The target is a MarR family regulator from Chromatiaceae, possibly just one domain of it.

Target sequence: MKAIIEIAHAGRVFDAALADLAAGGNADYVLSFESAHTLFSDITPVRLDLLNALARLGPCRVEALAQAIRRSESSVQSDSRRLVELGLIERGDDGRLQVPFETLEIHMTLASAA

Starting nanobody, numbered sequentially along the chain: QVQLQESGGGLVQAGGSLRLSCAASGHTSDIAIMGWFRQAPGKEREFVGAIIWSDGSTSYADSVKDRFTISRDNAKNTVYLEMNNLKPEDTAVYYCAARLARTVGGPVIFGKIYWGQGTQVTVSS

Structure prediction before any mutation:
């Protein structure tokens, strides 16, 4: 199971998802940002570290996650809430968070030599 | 959360034409892309073509370009594949595919691909 985060140039968001479909639809999930600025403003290093820590720990509640990574519960709750909204973390009915992907790829197509 | 129902497959002579339909039901308001794939016996599933739901722009595999046309009926949440000048190598099970999208305060999420059950197209020589 794989998630792709990509940068789609302004006005081209559906073109990137069409290209994934044309290549066989190998991604279970595609999250498209309009720019590198918006991507890394939202997908911060701290949030990526949290994501990887949760993947390593397996399903757990925010309190246990915060304890394991030595961060305040409020900051972990804030980051995990946004990651849930983005679909990068799932929250179960029992309140446990989990990572539904085995692989996360960040793709950026550089401007082509036109 | 969407179900896809293909129809229109069958047996046709080489050089003939056939039109496939795929109707989407369920949570269809988020459909962003619909398209067609095919799988011939002993081969991997391959892309045929797709349409962006919002603006109707299309993309096709080179092998079917100029012979196949994809269109949509937004009111019926239905995509069509019109196949012309059919060849025996077009024989395959044809699958409808759909991809949904939603926004989350800026970025756009494209979820998993939903697949139909497939419809057999057989082109006799």
């Amino acid at each position: 199971m794989k998630a792709i985060i990509e940068i789609a140039h302004a006005g081209r968001v559906f073109d990137a998802a069409l290209a994934d479909l044309a290549a066989g639809g190998n991604a279970d999930y595609v999250l498209s940002f309009e720019s590198a600025h918006t991507l890394f403003s939202d997908i911060t290093p701290v949030r990526l570290d949290l994501l990887n820590a949760l993947a390593r720990l397996g399903p757990c509640r925010v309190e246990a996650l915060a304890q394991a990574i030595r961060r305040s519960e409020s900051s972990v709750q804030s980051d995990s809430r946004r990651l849930v909204e983005l679909g990068l973390i799932e929250r179960g009915d029992d309140g446990r968070l989990q990572v539904p992907f085995e692989t996360l790829e960040i793709h950026m197509t550089l401007a082509s030599a036109a | 959360q969407v179900q896809l129902q293909e129809s229109g497959g069958g047996l046709v002579q080489a050089g003939g034409s056939l039109r496939l339909s795929c109707a989407a039901s369920g949570h269809t308001s988020d459909i962003a892309i619909m398209g067609w794939f095919r799988q011939a016996p002993g081969k991997e599933r391959e892309f045929v073509g797709a349409i962006i739901w919002s603006d109707g722009s299309t993309s096709y595999a080179d092998s079917v370009k100029d012979r196949f046309t994809i269109s949509r009926d937004n009111a019926k949440n239905t995509v069509y594949l019109e196949m012309n000048n059919l060849k025996p190598e077009d024989t395959a099970v044809y699958y409808c595919a759909a991809r949904l999208a939603r926004t989350v305060g800026g970025p756009v999420i494209f979820g998993k691909i939903y697949w139909g059950q497939g419809t057999q197209v057989t082109v006799s020589s």

Every structure and binding effect described here is predicted by computation, not measured.

Step 1. What happens when the binder's CDR3 takes Pro107Val, Phe110Trp and Ile113Val together?

Result: The combination is predicted to be neutral, so the starting design remains the parent sequence. Val107 and Trp110 keep their predecessors' partners, while Val113 holds target Leu21 but loses Gly25. Elsewhere, hydrogen bonds are both made and broken. Opposing effects could be cancelling out.

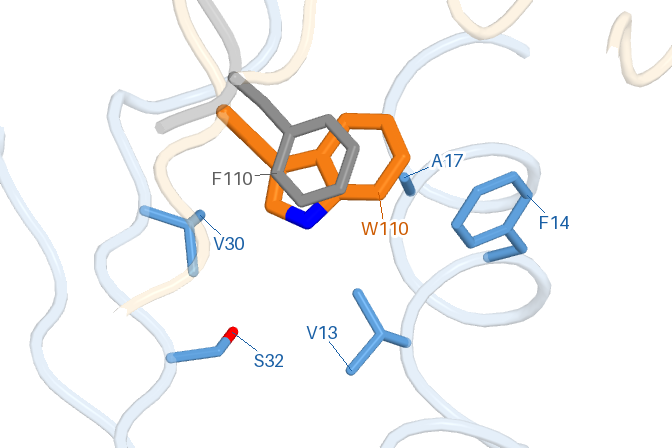
Phe110Trp beside target Val13, Phe14, Ala17, Val30 and Ser32, with the old side chain gray, the new one orange and target residues blue. In every panel, a dashed line is a polar contact in that particular model; the description keeps to bonds found in a majority of the models.

Step 2. How does Val104Leu in CDR3 affect binding?

Result: Predicted affinity is essentially unchanged, and the mutation is dropped. Valine touches target Leu86 and makes a backbone hydrogen bond to Arg82. The longer leucine keeps Leu86 and reaches Glu85 but loses that bond, apparently an even trade.

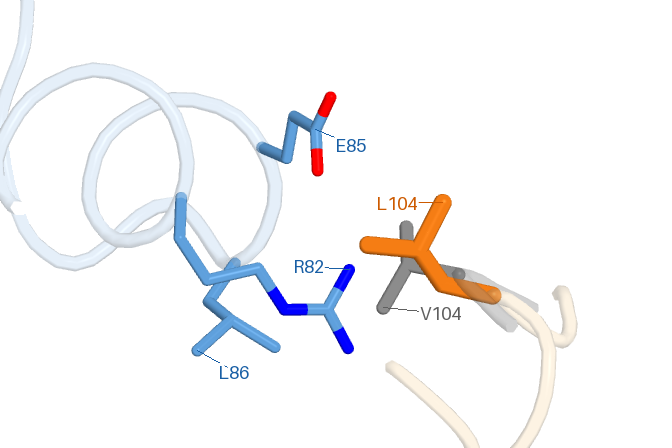
Val104Leu with target Arg82, Glu85 and Leu86.

Step 3. What does Pro107Val in CDR3 do on its own?

Result: It is predicted to strengthen binding and enters the parent sequence. Proline lies against target Leu31 and Phe33, whereas valine lies against Phe33 and Leu86. Binder Phe47 also gains target Leu21, and binder Arg102 hydrogen-bonds to the backbone of target Glu85. Removing proline's ring may let the loop settle better while keeping a hydrophobic side chain on this patch.

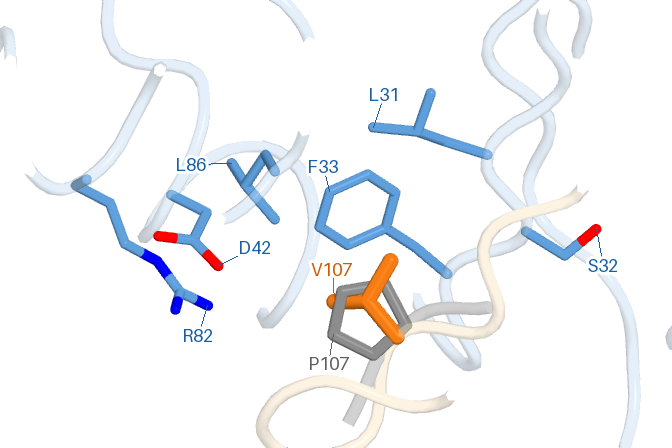
Pro107Val with target Leu31, Ser32, Phe33, Asp42, Arg82 and Leu86.

Step 4. What follows from Arg99Ser in CDR3?

Result: The modelled interaction gets much weaker, and arginine stays. It forms a salt bridge with target Asp20 and a hydrogen bond to the Ala27 backbone, while serine makes no lasting contact and is probably too short. Binder Lys112 also loses its backbone bond with target Asp28.

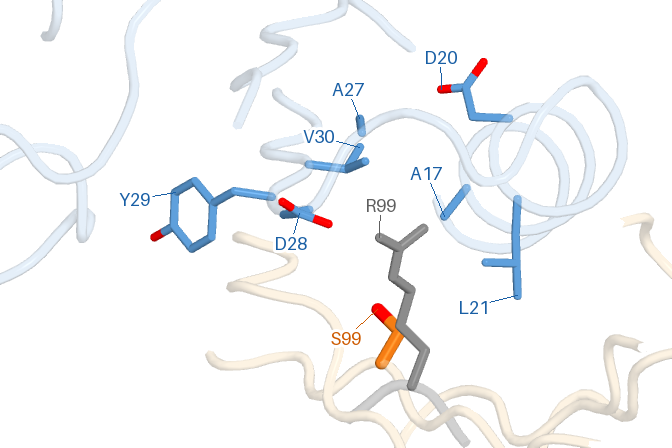
Arg99Ser with target Ala17, Asp20, Leu21 and Ala27 through Val30.

Step 5. How does Arg99Asp fare at the same position?

Result: It is predicted to be strongly deleterious and is discarded. The complex cannot be modelled reliably, so the new contacts are unknown. Aspartate lacks arginine's reach and hydrogen-bond donors, and its negative charge could be repelled by target Asp20.

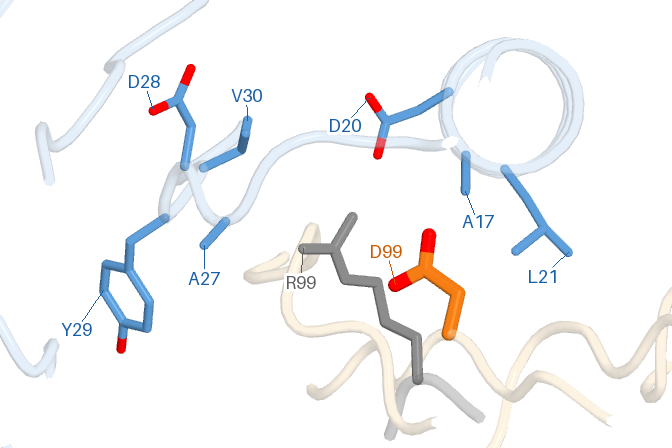
Arg99Asp with target Ala17, Asp20, Leu21 and Ala27 through Val30.

Step 6. What is the effect of Gly111Arg in CDR3?

Result: Predicted affinity is lower, so glycine is retained. Glycine only grazes target Asp28 and Tyr29, while arginine rests against Tyr29. Other contacts shift: binder Ser59 gains target Leu18, for example, but framework Phe37 and Phe47 lose target Gly24 and Leu21, respectively. The loop may need a backbone shape that arginine adopts less easily.

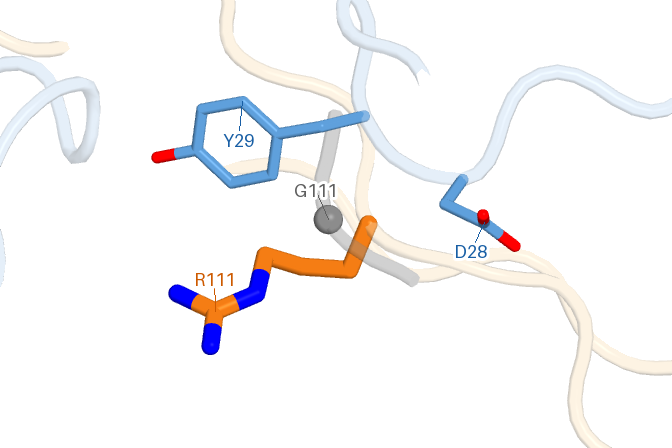
Gly111Arg with target Asp28 and Tyr29.

Step 7. How does the binder respond to Ile113Val alone, in CDR3?

Result: The modelled interaction gets stronger, and Val113 joins Val107 in the parent sequence. The smaller side chain keeps target Leu21 and gives up Gly25. Binder Ile52 gains target Leu18, while Phe37 and Phe47 each lose a contact. These changes do not clearly explain the gain. Both retained mutations were in the neutral step 1, suggesting that Phe110Trp offset them there.

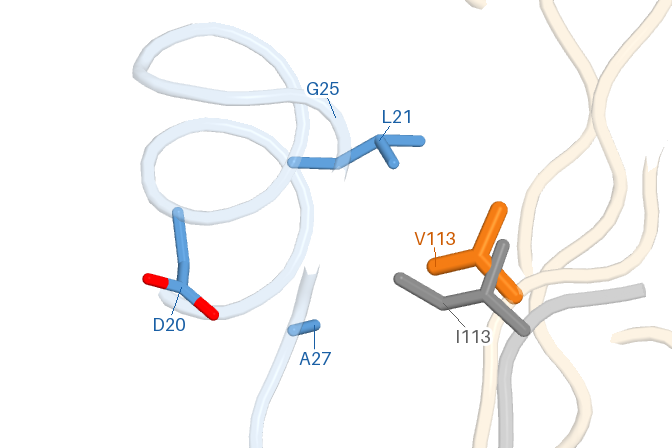
Ile113Val with target Asp20, Leu21, Gly25 and Ala27.

Step 8. What happens with Val113Thr?

Result: The mutation is predicted to weaken binding and is not kept. Valine sits against target Leu21, which threonine only brushes. Threonine has a similar shape with a hydroxyl in place of a methyl, and in this parent sequence it seems to give up hydrophobic contact without finding a polar partner.

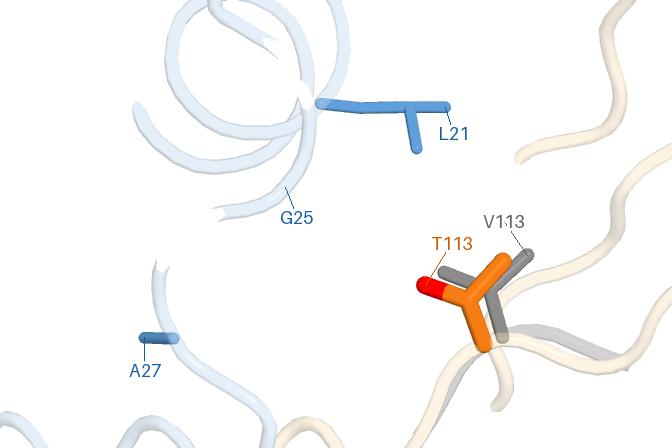
Val113Thr with target Leu21, Gly25 and Ala27.

Step 9. What does Lys112Thr in CDR3 do?

Result: It is predicted to be neutral, and lysine stays. Lysine has no persistent target contact in this parent sequence, and threonine only skims target Ala27, so little is lost or gained.

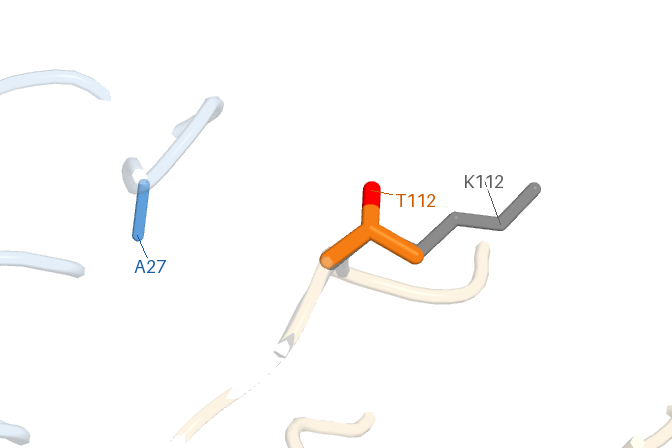
Lys112Thr with target Ala27.

Step 10. How does Val108Pro in CDR3 change the interaction?

Result: Predicted affinity is far lower, and the mutation is rejected. The backbone bond with target Ser32 survives, but valine's contact with Val13 disappears. Binder Ile52 also loses target Leu18, and Arg102 its bond to target Glu85. Proline's constrained backbone probably suits this stretch poorly, since it runs alongside a target strand.

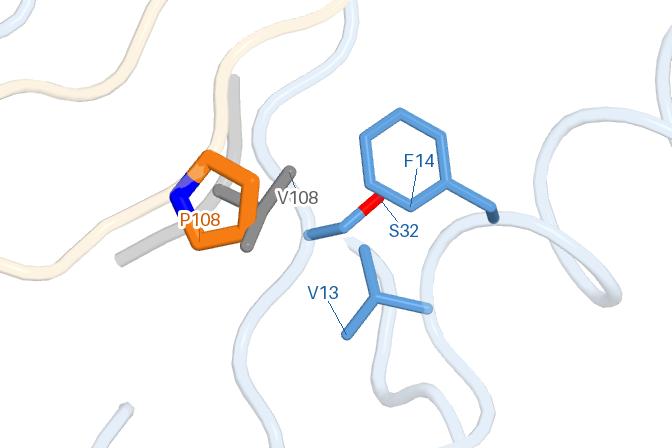
Val108Pro with target Val13, Phe14 and Ser32.

Step 11. What comes of combining Val104Asp, Val108Leu and Phe110Trp in CDR3?

Result: Together they are predicted to weaken binding sharply, and none is kept. Leu108 and Trp110 preserve the existing contacts. Where Val104 touched target Glu85, Asp104 gains a salt bridge and backbone hydrogen bond with Arg82 but puts a negative charge near that glutamate. Repulsion or crowding by the larger side chains could be responsible, and this step cannot separate them.

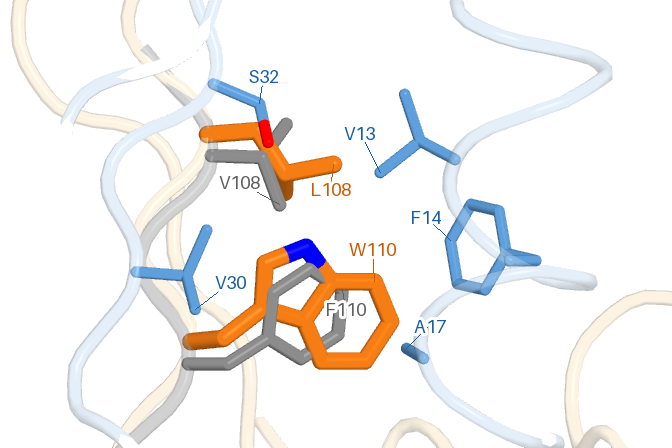
Phe110Trp and Val108Leu with target Val13, Phe14, Ala17, Val30 and Ser32.

Step 12. What about Val108Trp, Gly111Asn and Lys112Thr, all in CDR3?

Result: The set is predicted to be beneficial, and all three enter the parent sequence. Trp108 keeps target Val13 and the Ser32 backbone bond, and extends to Phe14. Asn111, like glycine, only grazes target Asp28 and Tyr29, but Thr112 now rests on both. Binder Val113 gains target Ala27, while Phe110 loses its packing against target Val30. Wider hydrophobic coverage by tryptophan is a plausible contributor, though no mutation can be credited alone.

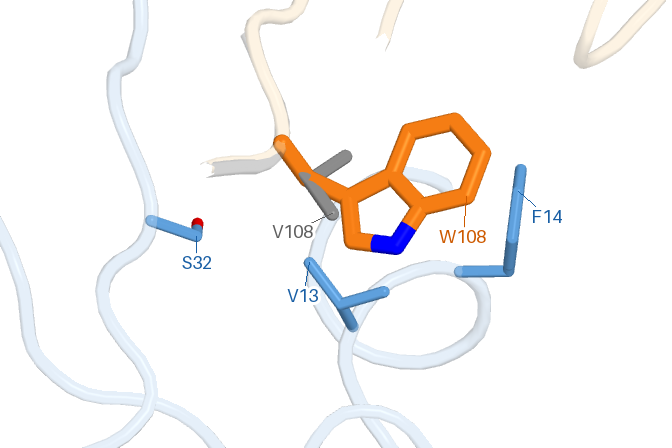
Val108Trp with target Val13, Phe14 and Ser32.

Step 13. What is the outcome of Ile33Trp in CDR1?

Result: The modelled interaction becomes far weaker, so isoleucine remains. It fits against Ala17 and Leu18 on a target helix, whereas tryptophan touches Leu21 instead. Binder Ser59 loses target Leu18, Arg99 its bond to the target Ala17 backbone, and Trp115 its contact with target Gly25. The large ring probably disturbs how the helix sits against the binder.

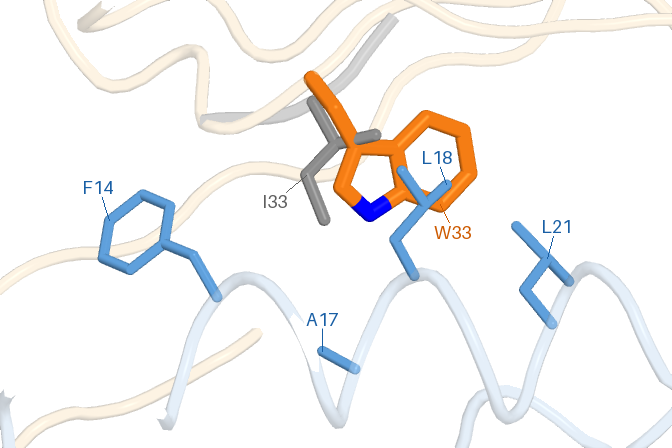
Ile33Trp with target Phe14, Ala17, Leu18 and Leu21.

Step 14. How does Arg99Gln in CDR3 compare with the parent sequence?

Result: Predicted affinity falls steeply, and arginine is kept. By now it bonds to the backbones of target Ala17 and Asp28, pairs with Asp20 and lies against Ala27. Glutamine manages only a glancing contact with Leu21. Together with serine and aspartate, this suggests the site needs arginine's length and positively charged, hydrogen-bonding tip.

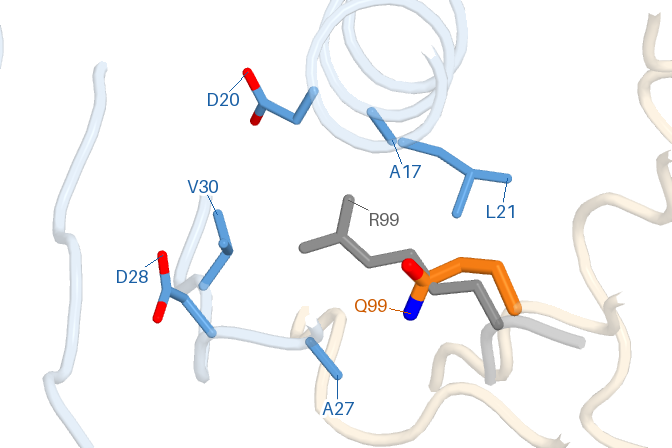
Arg99Gln with target Ala17, Asp20, Leu21, Ala27, Asp28 and Val30.

Step 15. What does Ser59Asp in CDR2 do to binding?

Result: The modelled interaction is about as strong as before, and the parent sequence is unchanged. Both residues touch target Leu18. The added charge forms no salt bridge and seems to be merely tolerated.

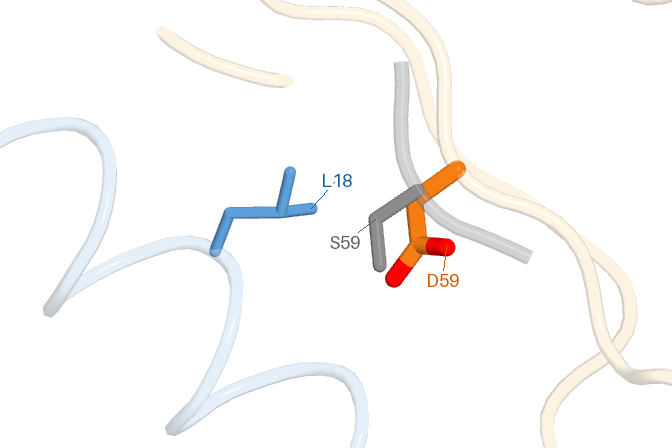
Ser59Asp with target Leu18.

Step 16. How does Ile33Tyr in CDR1 fare?

Result: It is predicted to be highly deleterious and is dropped. Tyrosine keeps target Ala17 and Leu18, adds Leu21 and hydrogen-bonds to the Ala17 backbone. However, binder Ile52 loses target Phe14 and Ser59 loses target Leu18. As with tryptophan, the ring appears to displace neighbouring contacts, so a residue with more partners can still make a poorer predicted interface.

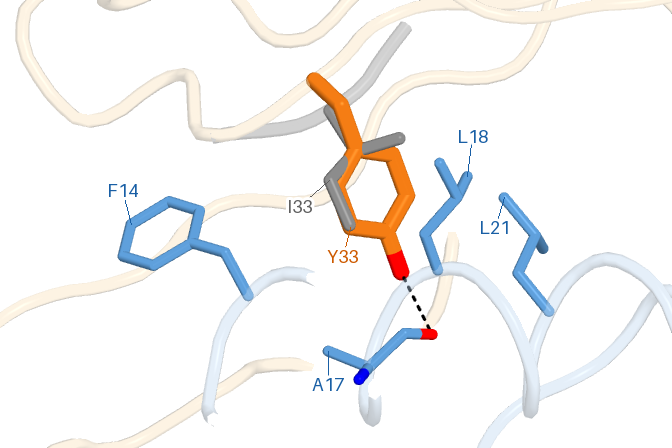
Ile33Tyr with target Phe14, Ala17, Leu18 and Leu21.

Step 17. What does Val113Thr do in the current parent sequence?

Result: Predicted affinity is higher, and Thr113 is carried forward. Valine touches target Leu21 and Ala27, whereas threonine contacts Leu21 and Gly25 and hydrogen-bonds to the backbones of Gly25 and Ala27. Binder Trp115 gains a bond to target Asn26, and Arg99 gains target Leu21 while losing its Asp20 salt bridge. This same mutation was predicted to be deleterious in step 8. The step 12 mutations may have repositioned the loop so that the hydroxyl now finds partners.

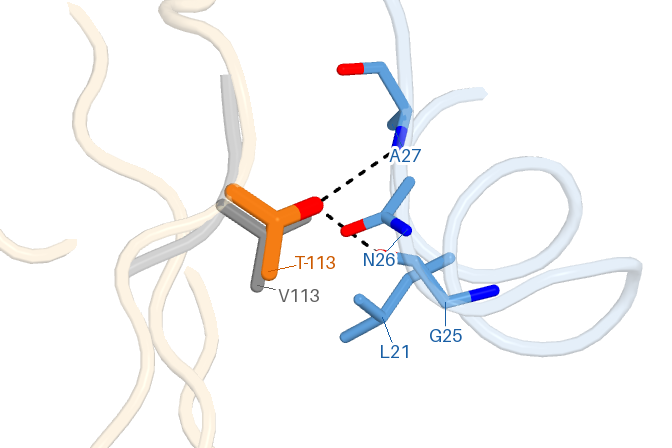
Val113Thr with target Leu21, Gly25, Asn26 and Ala27.

Step 18. What follows from Asn111Ile in CDR3?

Result: Binding is predicted to be much weaker, and asparagine stays. Asparagine grazes target Asp28 and Tyr29, and isoleucine only Tyr29, which hardly explains the drop. Farther away, binder Ala50 and Ile52 lose target Leu18, and Arg99 loses its bond to target Ala17. Glycine and asparagine readily adopt backbone angles that are harder for arginine and especially isoleucine, so this position may shape the loop.

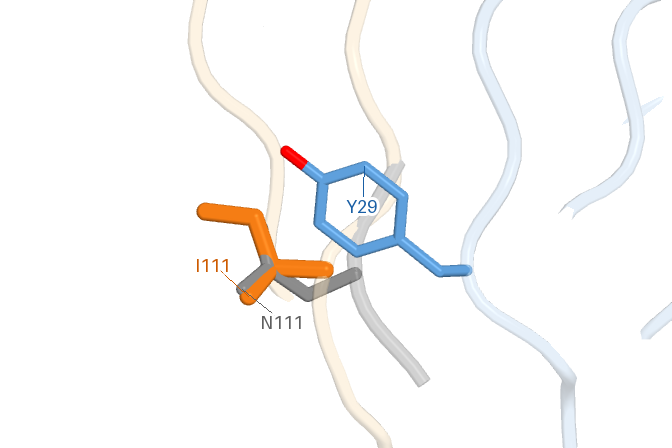
Asn111Ile with target Tyr29.

Step 19. What happens when CDR3 takes Trp108Thr, Thr112Gly and Thr113Val together?

Result: The combination is predicted to be strongly deleterious and is discarded. Thr108 keeps target Val13 and the Ser32 bond but loses Phe14. Gly112 only brushes target Ala27 and Asp28, where threonine rested on Asp28 and Tyr29. Val113 keeps target Leu21 without threonine's hydrogen bonds. Gains at binder Val107 and Phe110 evidently do not compensate. Step 17 suggests that reverting position 113 contributes, but each mutation's share is unknown.

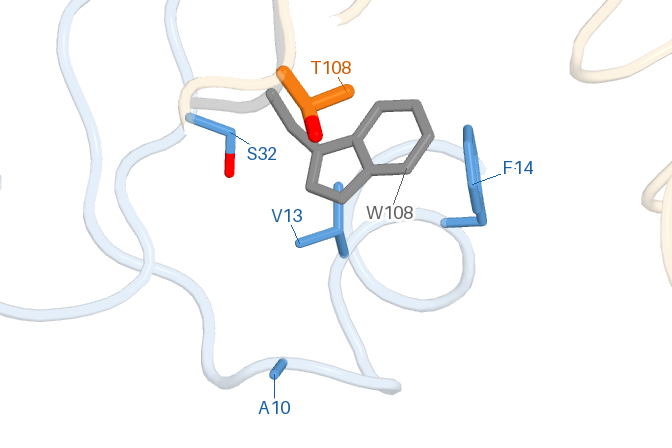
Trp108Thr with target Ala10, Val13, Phe14 and Ser32.

The best design is the one from step 17, carrying Pro107Val, Val108Trp, Gly111Asn, Lys112Thr and Ile113Thr relative to the start. Its predicted binding is far stronger than the starting design's, and its interface is modelled with confidence.

Final sequence: QVQLQESGGGLVQAGGSLRLSCAASGHTSDIAIMGWFRQAPGKEREFVGAIIWSDGSTSYADSVKDRFTISRDNAKNTVYLEMNNLKPEDTAVYYCAARLARTVGGVWIFNTTYWGQGTQVTVSS

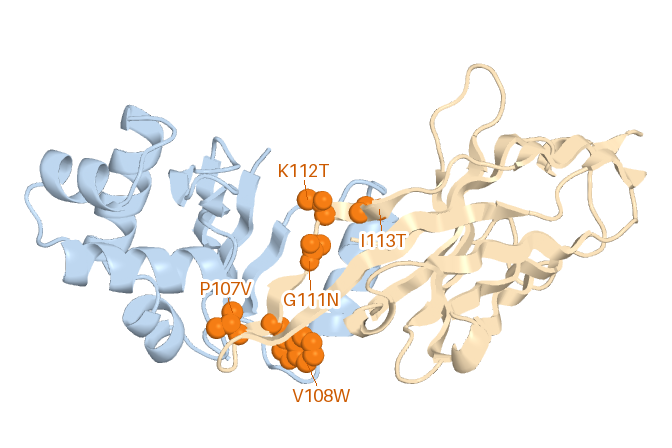
The whole final complex, with the target pale blue, the binder pale orange and side chains that differ from the start as orange spheres.

The predictions favor a binder that covers the target's hydrophobic helix face at Val13, Phe14, Ala17, Leu18 and Leu21 while pairing backbones with the strand at Val30 and Ser32. Binder Trp108 and Phe110 do both jobs. Compact, nonpolar Ile33, supported by Ile52 and Phe37, covers more of the helix, and Val104, Val107 and Ile109 cover the patch around target Leu31, Phe33 and Leu86.

On the polar side, they favor arginine at binder position 99, which bonds to target backbone even without its salt bridge. Threonine suits position 113 when the surrounding loop lets it reach the backbones of target Gly25 and Ala27. Position 111 does best with glycine or asparagine, while 59 and 112 each tolerate the single substitution tried.

The predictions argue against shorter residues at binder position 99, large aromatics at 33, proline at 108, and arginine or isoleucine at 111. Aspartate at 104 and tryptophan at 110 are also suspect, though neither was tested alone.